# Antibody Fv design review: TusB

The target is the sulfurtransferase complex subunit TusB from Acinetobacter.

Target sequence: MSTLFLIQSDFAATPHILNKLQSLYMQDDFIILMGEAVQFITDAFLQTLNKIYLLETDCDTLMNLDIKNIEIIQYQDFAKLCIQHTRCISLK

Starting Fv, numbered sequentially along each chain: VH: QVQLVQSGAEVKKPGASVKVSCKASGYIYSNLVMNWVRQAPGQGLEWMGWIRLKSGRTNYAQKVQGRVTMTADTSTSTAYMDLRSLRSDDTAVYYCARLPFRAINDGGESGSVWGQGTTVTVSS VL: DIVMTQTPLSLSVTPGQPASISCKSSQSLVLGPTVNLLYWYLQKPGQPPQLLIYEASNRASGVPDRFSGSGSGTDFTLKISRVEAEDVGIYYCMQAFGKSVTFGQGTKVEIK

Backbone model:
Amino acid sequence: MSTLFLIQSDFAATPHILNKLQSLYMQDDFIILMGEAVQFITDAFLQTLNKIYLLETDCDTLMNLDIKNIEIIQYQDFAKLCIQHTRCISLK
Amino acid sequence: QVQLVQSGAEVKKPGASVKVSCKASGYIYSNLVMNWVRQAPGQGLEWMGWIRLKSGRTNYAQKVQGRVTMTADTSTSTAYMDLRSLRSDDTAVYYCARLPFRAINDGGESGSVWGQGTTVTVSS
Amino acid sequence: DIVMTQTPLSLSVTPGQPASISCKSSQSLVLGPTVNLLYWYLQKPGQPPQLLIYEASNRASGVPDRFSGSGSGTDFTLKISRVEAEDVGIYYCMQAFGKSVTFGQGTKVEIK
């Protein structure tokens, strides 16, 4: 059973939230990085992960970076991921 | 290894439209964003907008909002910039560019790829 | 939009002497904790711009080590330790942090 983590923290809180995520994260868990938290995509822990999901509308500030471990999704895919996981944890 | 090749020079009258093409070849990342930048004679670089090729999502500079449309044809890896209601101060070299990219999982390599430029002259 | 301000706008340099160009942004360009999305380009006459420095301080491939970038947040500097004839052109700083891209006004560097 894998956990879906929704990282929804604002800019100031995100460093602390990513430390918390690192302590909770288990192999094959899913991560969606949202809102201002997307600005931390270059975080060392996040860059060790195979895949991180981002909403296209949140990625405008990343438009000139080619980040290999992201999958850009639409809102319907976000909803599908949320439905497919019995354990969803929002960190904010 | 990515190359950007643009369409040829254009001469237009005020009030007309111009459509510049930019064909990408070589290795292309799935999340490619194409930027359009212009440079009027003797002036600096002016960003016009970007388009994400896969989805067609765009963002335009406020100065050209309403006059520009950026599109992409994923089957030919070609981006287009259509500028309407041309004025004499639209005379410029128009560039497409991949600005700048970083392949974070490949050790942080970064690059920048620019097309050769398309001269658009608007004169009566 | 994020405003990028370069100083000086023009620089006349004796060959072999150092040059320094300042770029200031209207807001912080820090992505996450440590990455500054600030870039330096050189445009030689008749050519498209070419990347010199990425992410404030890293030289692009093939760029001589006489070029160096420094700075963080809102204040950035490009230095050329010894200007050579091939360094003539217009230097631009560029931000890639916001959802839009902005360039500085450019600094023309020429040999006197």
């Amino acid at each position: 059973m894998s956990t879906l983590f929704l990282i929804q923290s604002d800019f100031a809180a995100t460093p602390h939230i990513l430390n918390k995520l690192q302590s909770l994260y288990m192999q094959d868990d899913f991560i969606i990085l949202m809102g201002e938290a997307v600005q931390f995509i270059t975080d060392a822990f996040l860059q060790t992960l195979n895949k991180i999901y981002l909403l296209e509308t949140d990625c405008d500030t990343l438009m000139n970076l080619d980040i290999k471990n992201i999958e850009i999704i639409q809102y319907q895919d976000f909803a599908k991921l949320c439905i497919q996981h019995t354990r969803c944890i929002s960190l904010k | 290894q990515v190359q950007l090749v643009q369409s040829g020079a254009e001469v237009k009258k005020p009030g007309a439209s111009v459509k510049v093409s930019c064909k990408a070849s070589g290795y292309i990342y799935s999340n490619l964003v194409m930027n359009w930048v212009r440079q009027a004679p003797g002036q600096g670089l002016e960003w016009m907008g970007w388009i994400r090729l896969k989805s067609g999502r765009t963002n335009y500079a406020q100065k050209v909002q309403g006059r520009v449309t950026m599109t992409a044809d994923t089957s030919t890896s070609t981006a287009y910039m259509d500028l309407r209601s041309l004025r004499s101060d639209d005379t410029a070299v128009y560039y497409c560019a991949r600005l700048p990219f970083r392949a974070i999982n490949d050790g942080g390599e970064s690059g920048s790829v620019w097309g050769q430029g398309t001269t658009v002259t608007v004169s009566s | 939009d994020i405003v990028m301000t370069q100083t000086p706008l023009s620089l006349s340099v004796t060959p072999g002497q150092p040059a320094s160009i300042s770029c200031k942004s209207s807001q912080s360009l820090v992505l996450g904790p440590t990455v500054n999305l600030l870039y330096w380009y050189l445009q030689k006459p008749g050519q498209p711009p070419q990347l010199l420095i990425y992410e404030a301080s890293n030289r692009a491939s093939g760029v001589p080590d006489r070029f160096s970038g420094s700075g963080s947040g809102t204040d950035f500097t490009l230095k050329i330790s010894r200007v050579e004839a091939e360094d003539v052109g217009i230097y631009y700083c560029m931000q890639a942090f916001g959802k839009s891209v902005t360039f500085g006004q450019g600094t023309k560097v020429e040999i006197k």

Every structure and outcome here is a computed prediction, not a laboratory measurement.

## Round 1: heavy-chain N31Y

Introducing heavy-chain N31Y lowers predicted affinity, so the starting design remains the reference. In CDR-H1, asparagine rests against target I72, and the larger tyrosine also reaches E71. Meanwhile, light-chain L37 loses contact with target L65, which may offset that gain.

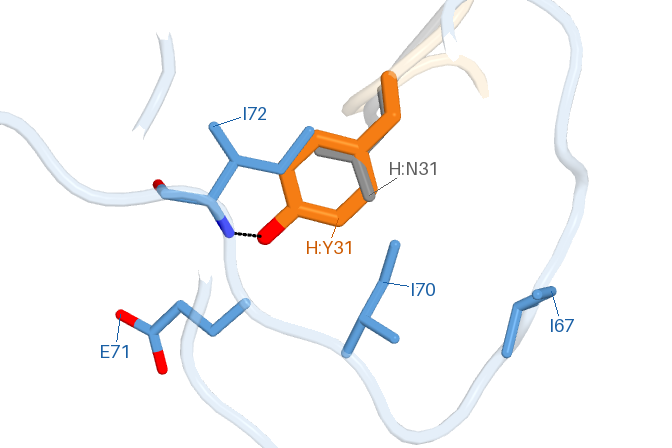
Heavy-chain N31Y beside target I70, E71 and I72, with the old side chain gray, the new one orange and target residues blue. In every panel, a dashed line is a polar contact in that particular model; the text follows the consensus of the predictions, so the two can differ.

## Round 2: heavy-chain L99W + R102Q + light-chain L37F

Carrying these substitutions, the binder is predicted to bind far more weakly than the reference. Beforehand, heavy-chain L99 grazes target N64, heavy-chain R102 pairs its backbone with that of target D66, and light-chain L37 lies against target L65. The variant cannot be placed reliably, so its contacts offer no explanation.

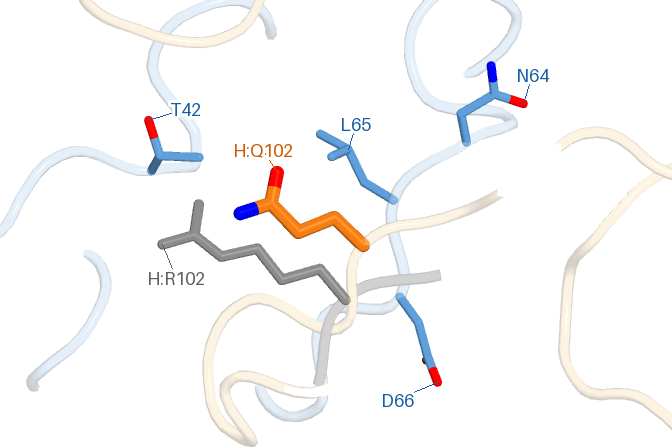
Heavy-chain R102Q with target T42, N64, L65 and D66.

## Round 3: heavy-chain F101W + light-chain L31F + Y39D

This variant's modelled grip is about as tight as before, and the reference stands. Light-chain F31 keeps leucine's contacts with target Q39 and L62 and adds the hydrophobic I41 and L65. However, heavy-chain W101 gives up target D66, and light-chain positions 37 and 39 lose touch with target L65. Gains and losses may cancel.

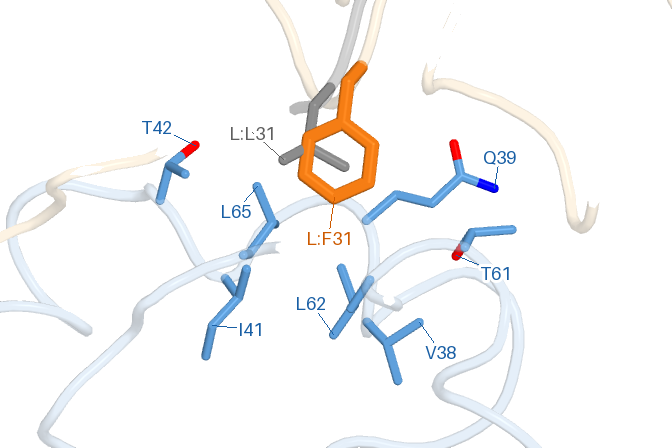
Light-chain L31F with target Q39, I41, L62 and L65.

## Round 4: light-chain V35H

Introducing light-chain V35H decreases predicted affinity. This CDR-L1 valine only brushes target T42, and histidine finds no lasting partner. The binder shifts, losing the backbone hydrogen bond from light-chain G32 to target Q39 and the contact of light-chain L37 with target L65. Valine may help seat the loop.

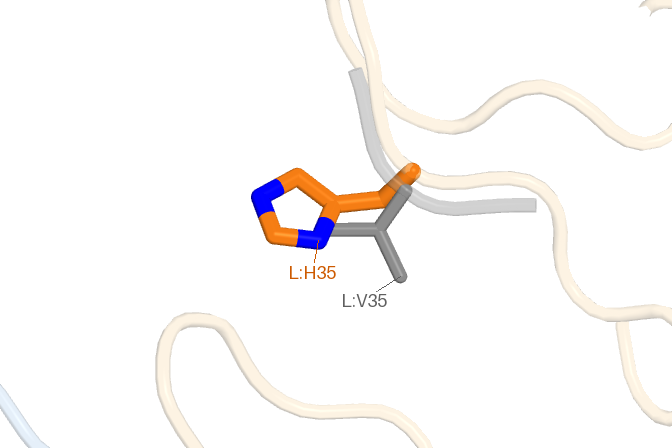
Light-chain V35H, with the old binder overlaid on the new pose.

## Round 5: light-chain L31S + E55V

With this pair, the computed interaction is weaker than the reference's. Light-chain L31 normally covers target Q39 and L62, while light-chain E55 just reaches target L65. The variant has no dependable pose. Losing leucine's nonpolar bulk is a plausible cause, but neither substitution is tested alone.

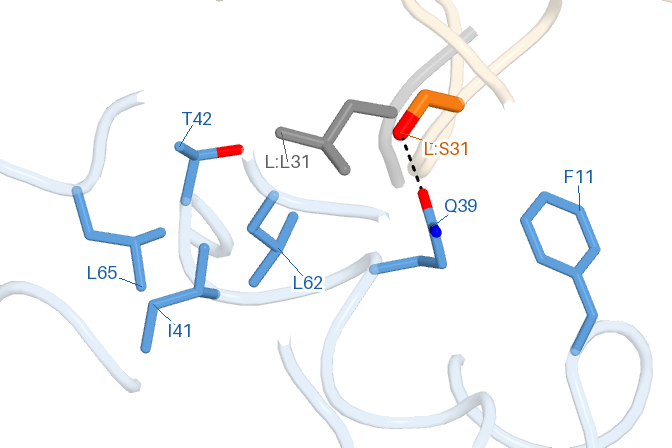
Light-chain L31S with target Q39, I41, L62 and L65.

## Round 6: heavy-chain W50S + I104K

The W50S + I104K variant's predicted grip is tighter, and it becomes the reference. In CDR-H2, tryptophan's contacts with target D60 and M63 give way to a serine hydrogen bond with target N64. In CDR-H3, lysine drops isoleucine's contacts with target Q47 and I67 and forms no stable replacements.

The binder repositions, gaining hydrogen bonds from heavy-chain N31 and N59 to target I70 and N64, respectively. The salt bridge to target E56 passes from heavy-chain R52 to R57. This more polar arrangement may explain the gain, which belongs to the pair.

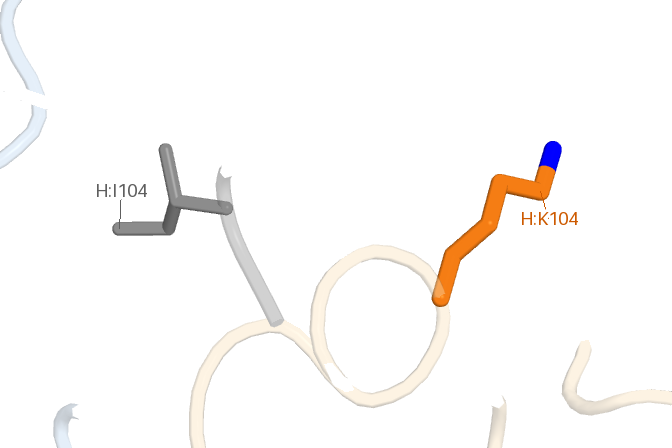
Heavy-chain I104K, with the old binder overlaid on the new pose.

## Round 7: light-chain P33Y

Introducing light-chain P33Y leaves predicted affinity essentially unchanged, and the reference stays. Proline in CDR-L1 touches target F40, while tyrosine also spans F11 and P15. An aromatic ring suits this nonpolar patch, yet the wider contact brings no clear benefit.

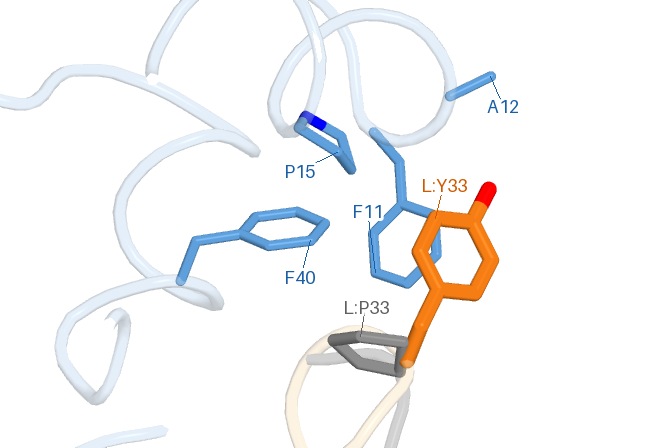
Light-chain P33Y with target F11, A12, P15 and F40.

## Round 8: heavy-chain Y29N + L99R

Carrying Y29N + L99R, the binder forms a weaker modelled interaction than the reference. Heavy-chain R99 engages target N64 and L65, where leucine merely skims D66. Heavy-chain N29 keeps target K68 but lacks tyrosine's hydrogen bond to D66, and heavy-chain N59 loses its bond to target N64. Those losses may outweigh arginine's additions.

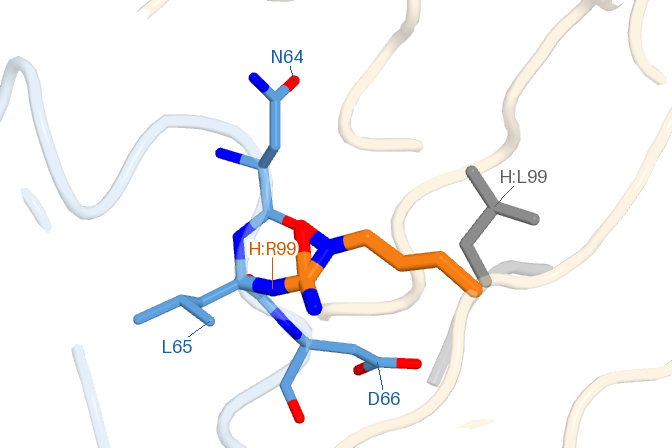
Heavy-chain L99R with target N64, L65 and D66.

## Round 9: heavy-chain N31K + L32K

This variant's expected grip is no tighter or looser than before, so neither lysine is kept. Heavy-chain position 31 loses hydrogen bonds to the target backbone at I67 and I70. Heavy-chain position 32, previously just touching target D66, takes up the I70 bond, which may compensate.

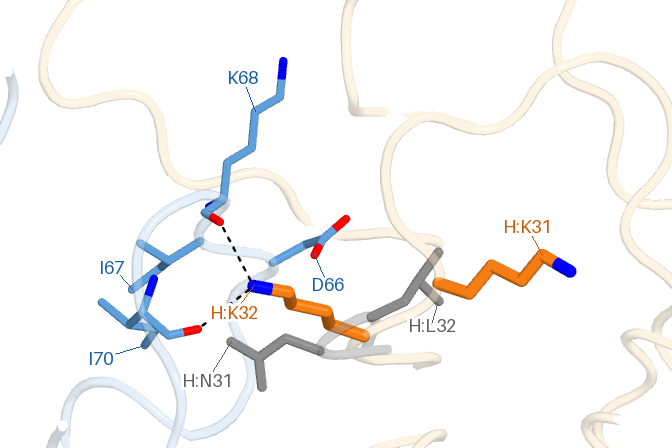
Heavy-chain N31K + L32K with target D66, I67, K68 and I70, the old binder overlaid on the new pose.

## Round 10: heavy-chain P100Y

Introducing heavy-chain P100Y increases predicted affinity and sets a new reference. Proline has no consistent target contact, and tyrosine only grazes target D66, but heavy-chain N105 now meets target Q47. The benefit may be indirect, since replacing proline frees the backbone and could let CDR-H3 settle differently.

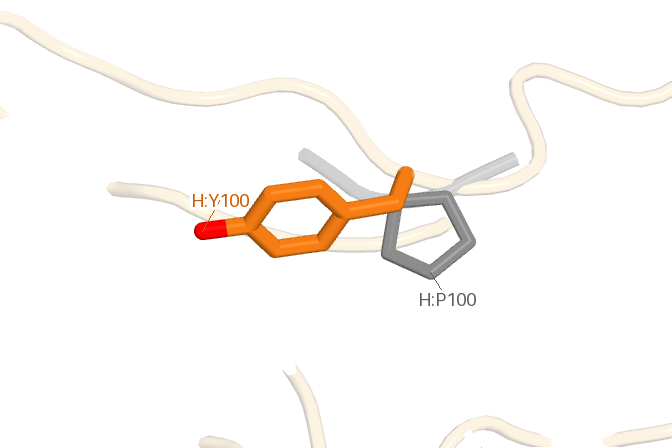
Close-up of heavy-chain P100Y.

## Round 11: heavy-chain R98K + light-chain P33Y

With these substitutions, predicted binding is weaker than the reference's. Light-chain Y33 again covers target F11, P15 and F40. Heavy-chain R98 forms a salt bridge with target D66, whereas lysine scarcely reaches it despite carrying the same charge. Because P33Y alone is neutral on an earlier reference, the lost bridge is the likelier cause.

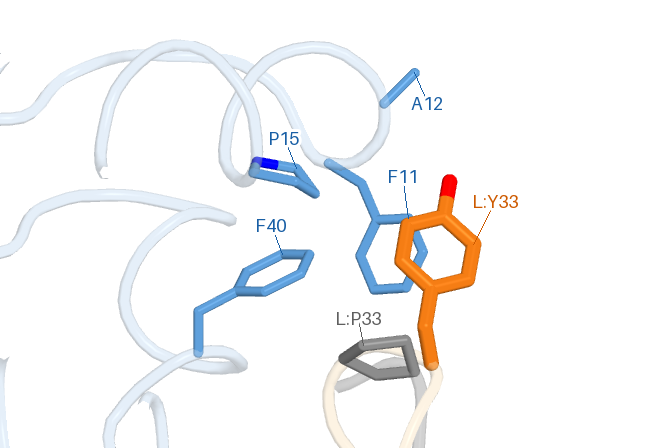
Light-chain P33Y with target F11, A12, P15 and F40.

## Round 12: heavy-chain F101Y + R102Y + light-chain P33F

This variant's computed grip is looser than before. Both heavy-chain tyrosines preserve the old contacts, including backbone bonds to target D66 and K68, and light-chain F33 extends from target F40 to F11, A12 and P15. Nearby, heavy-chain K104 loses target N50, and heavy-chain N105 trades target Q47 for L49 and N69. The contacts do not clearly explain the decline.

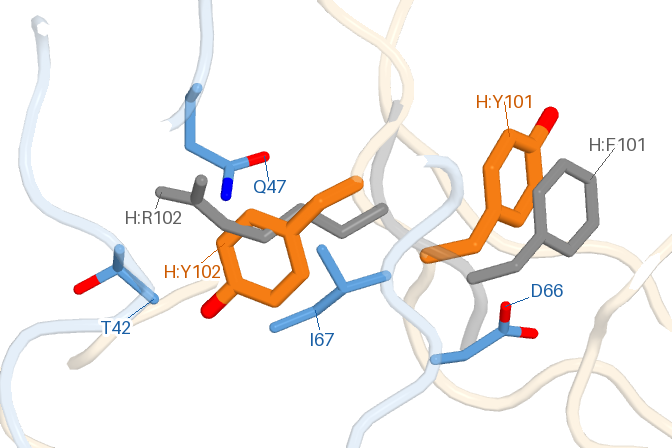
Heavy-chain F101Y + R102Y with target T42, Q47, D66 and I67.

## Round 13: heavy-chain A103D + D106P + light-chain P33Y

Introducing this trio raises predicted affinity, and all three enter the reference. Heavy-chain D103 turns alanine's faint contact with target K68 into a salt bridge, while heavy-chain position 106 has no steady partner before or after. Light-chain Y33 adds target F11 and P15.

The pose also moves: heavy-chain V33 switches from target D66 to M63, and heavy-chain N35 replaces S50 in bonding to target N64. The new charge pair may contribute, but it is not isolated.

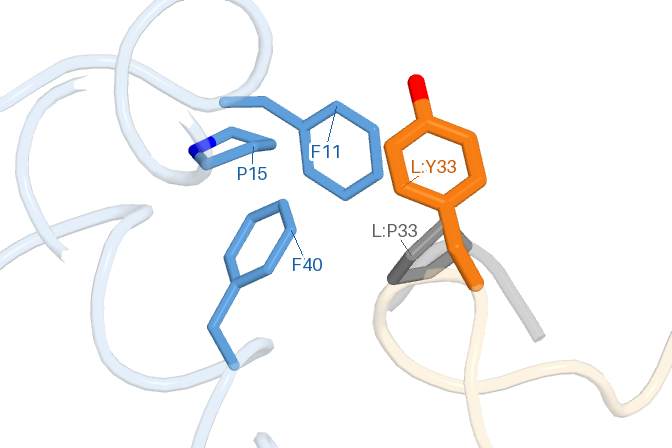
Light-chain P33Y with target F11, P15 and F40.

## Round 14: heavy-chain I51M + F101H + D103Q

Carrying these substitutions, the binder forms a far weaker predicted interaction than the reference. Neutral heavy-chain Q103 loses the salt bridge to target K68, although heavy-chain H101 touches that lysine and adds a hydrogen bond to target D66. Heavy-chain M51 loses a marginal contact with target M63, and heavy-chain V33 and N35 release target M63 and N64. The missing charge may matter, but so may either accompanying change.

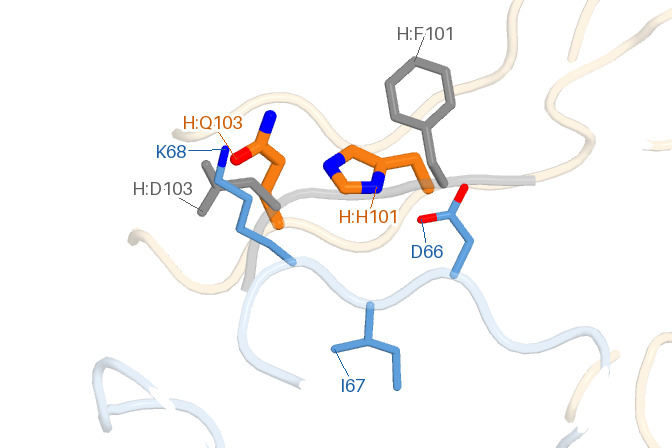
Heavy-chain F101H + D103Q with target D66, I67 and K68.

## Round 15: heavy-chain V33T + K104R + light-chain G98N

This variant's modelled grip is about the same, leaving the reference in place. Heavy-chain T33 adds a hydrogen bond to the target M63 backbone. Heavy-chain R104 exchanges lysine's bond to target T48 for bonds to L49 and N50. Light-chain position 98 still only skims target D60 and T61. The extra polar contacts may do little more than repay the cost of shedding water.

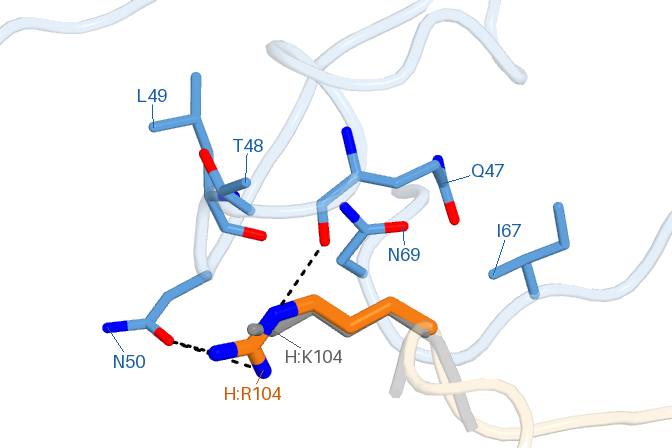
Heavy-chain K104R with target Q47, T48, L49, N50 and N69.

## Round 16: heavy-chain N35D + I51K + Y100F

Introducing these substitutions increases predicted affinity, and they are carried forward. Heavy-chain D35 retains the hydrogen bond to target N64, possibly as a better acceptor. Heavy-chain K51 and F100 remain marginal at target M63 and N64 to D66, respectively, while heavy-chain R52 gains contact with target M63. These small changes do not single out a cause.

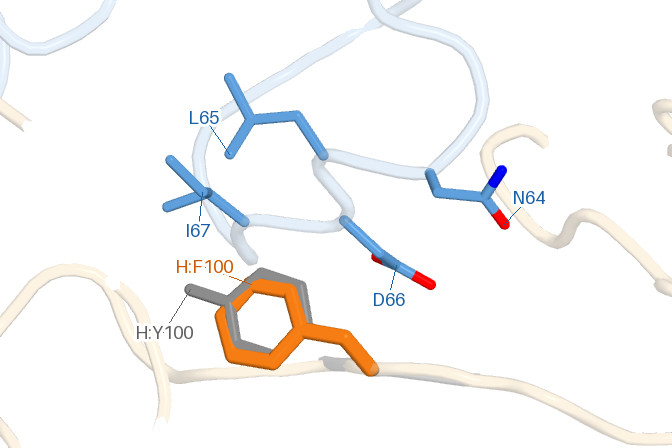
Heavy-chain Y100F with target N64, L65, D66 and I67.

## The resulting design

The round 16 variant is the best overall, with a confidently modelled interface and far better predicted binding than the start. It carries heavy-chain N35D + W50S + I51K + P100F + A103D + I104K + D106P and light-chain P33Y.

Final sequence: VH: QVQLVQSGAEVKKPGASVKVSCKASGYIYSNLVMDWVRQAPGQGLEWMGSKRLKSGRTNYAQKVQGRVTMTADTSTSTAYMDLRSLRSDDTAVYYCARLFFRDKNPGGESGSVWGQGTTVTVSS VL: DIVMTQTPLSLSVTPGQPASISCKSSQSLVLGYTVNLLYWYLQKPGQPPQLLIYEASNRASGVPDRFSGSGSGTDFTLKISRVEAEDVGIYYCMQAFGKSVTFGQGTKVEIK

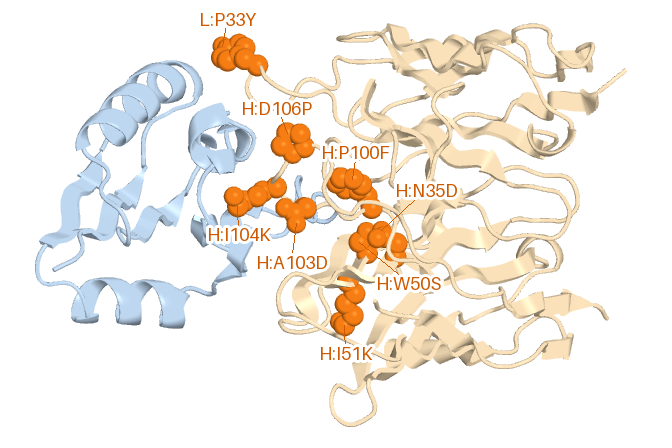
The final complex, with the target pale blue, the binder pale orange and side chains that differ from the start as orange spheres.

## What TusB wants from a binder

The predictions favor a largely polar hold on the target loop from D60 to N69. Target D66 is central, met by arginine at heavy-chain 98, aromatic rings at heavy-chain 29 and 101, and the backbone of heavy-chain R102. Target N64 takes small hydrogen-bonding partners at heavy-chain 35 and 50, while the acidic target E56 and D60 pair with heavy-chain R52 and R57.

In CDR-H3, the favored designs have an aromatic residue instead of proline at heavy-chain 100, aspartate at 103 and a basic residue at 104. The last two arrive in combinations, and the aspartate's bridge to target K68 is not among the final contacts, so their individual value is less certain.

On the light chain, the predictions favor leucine or a similar hydrophobic residue at 31, against target Q39 and L62, and valine at 35, against target T42. Tyrosine at light-chain 33 fits the patch around target F40 but is neutral alone.

The models disfavor heavy-chain N31Y and light-chain V35H. Combined substitutions also argue, less directly, against light-chain L31S, heavy-chain R98K, bulkier residues at heavy-chain 99, and replacing heavy-chain Y29, R102 or D103. Added contacts alone do not reliably improve predicted binding, especially when existing bonds to the target's central loop are lost.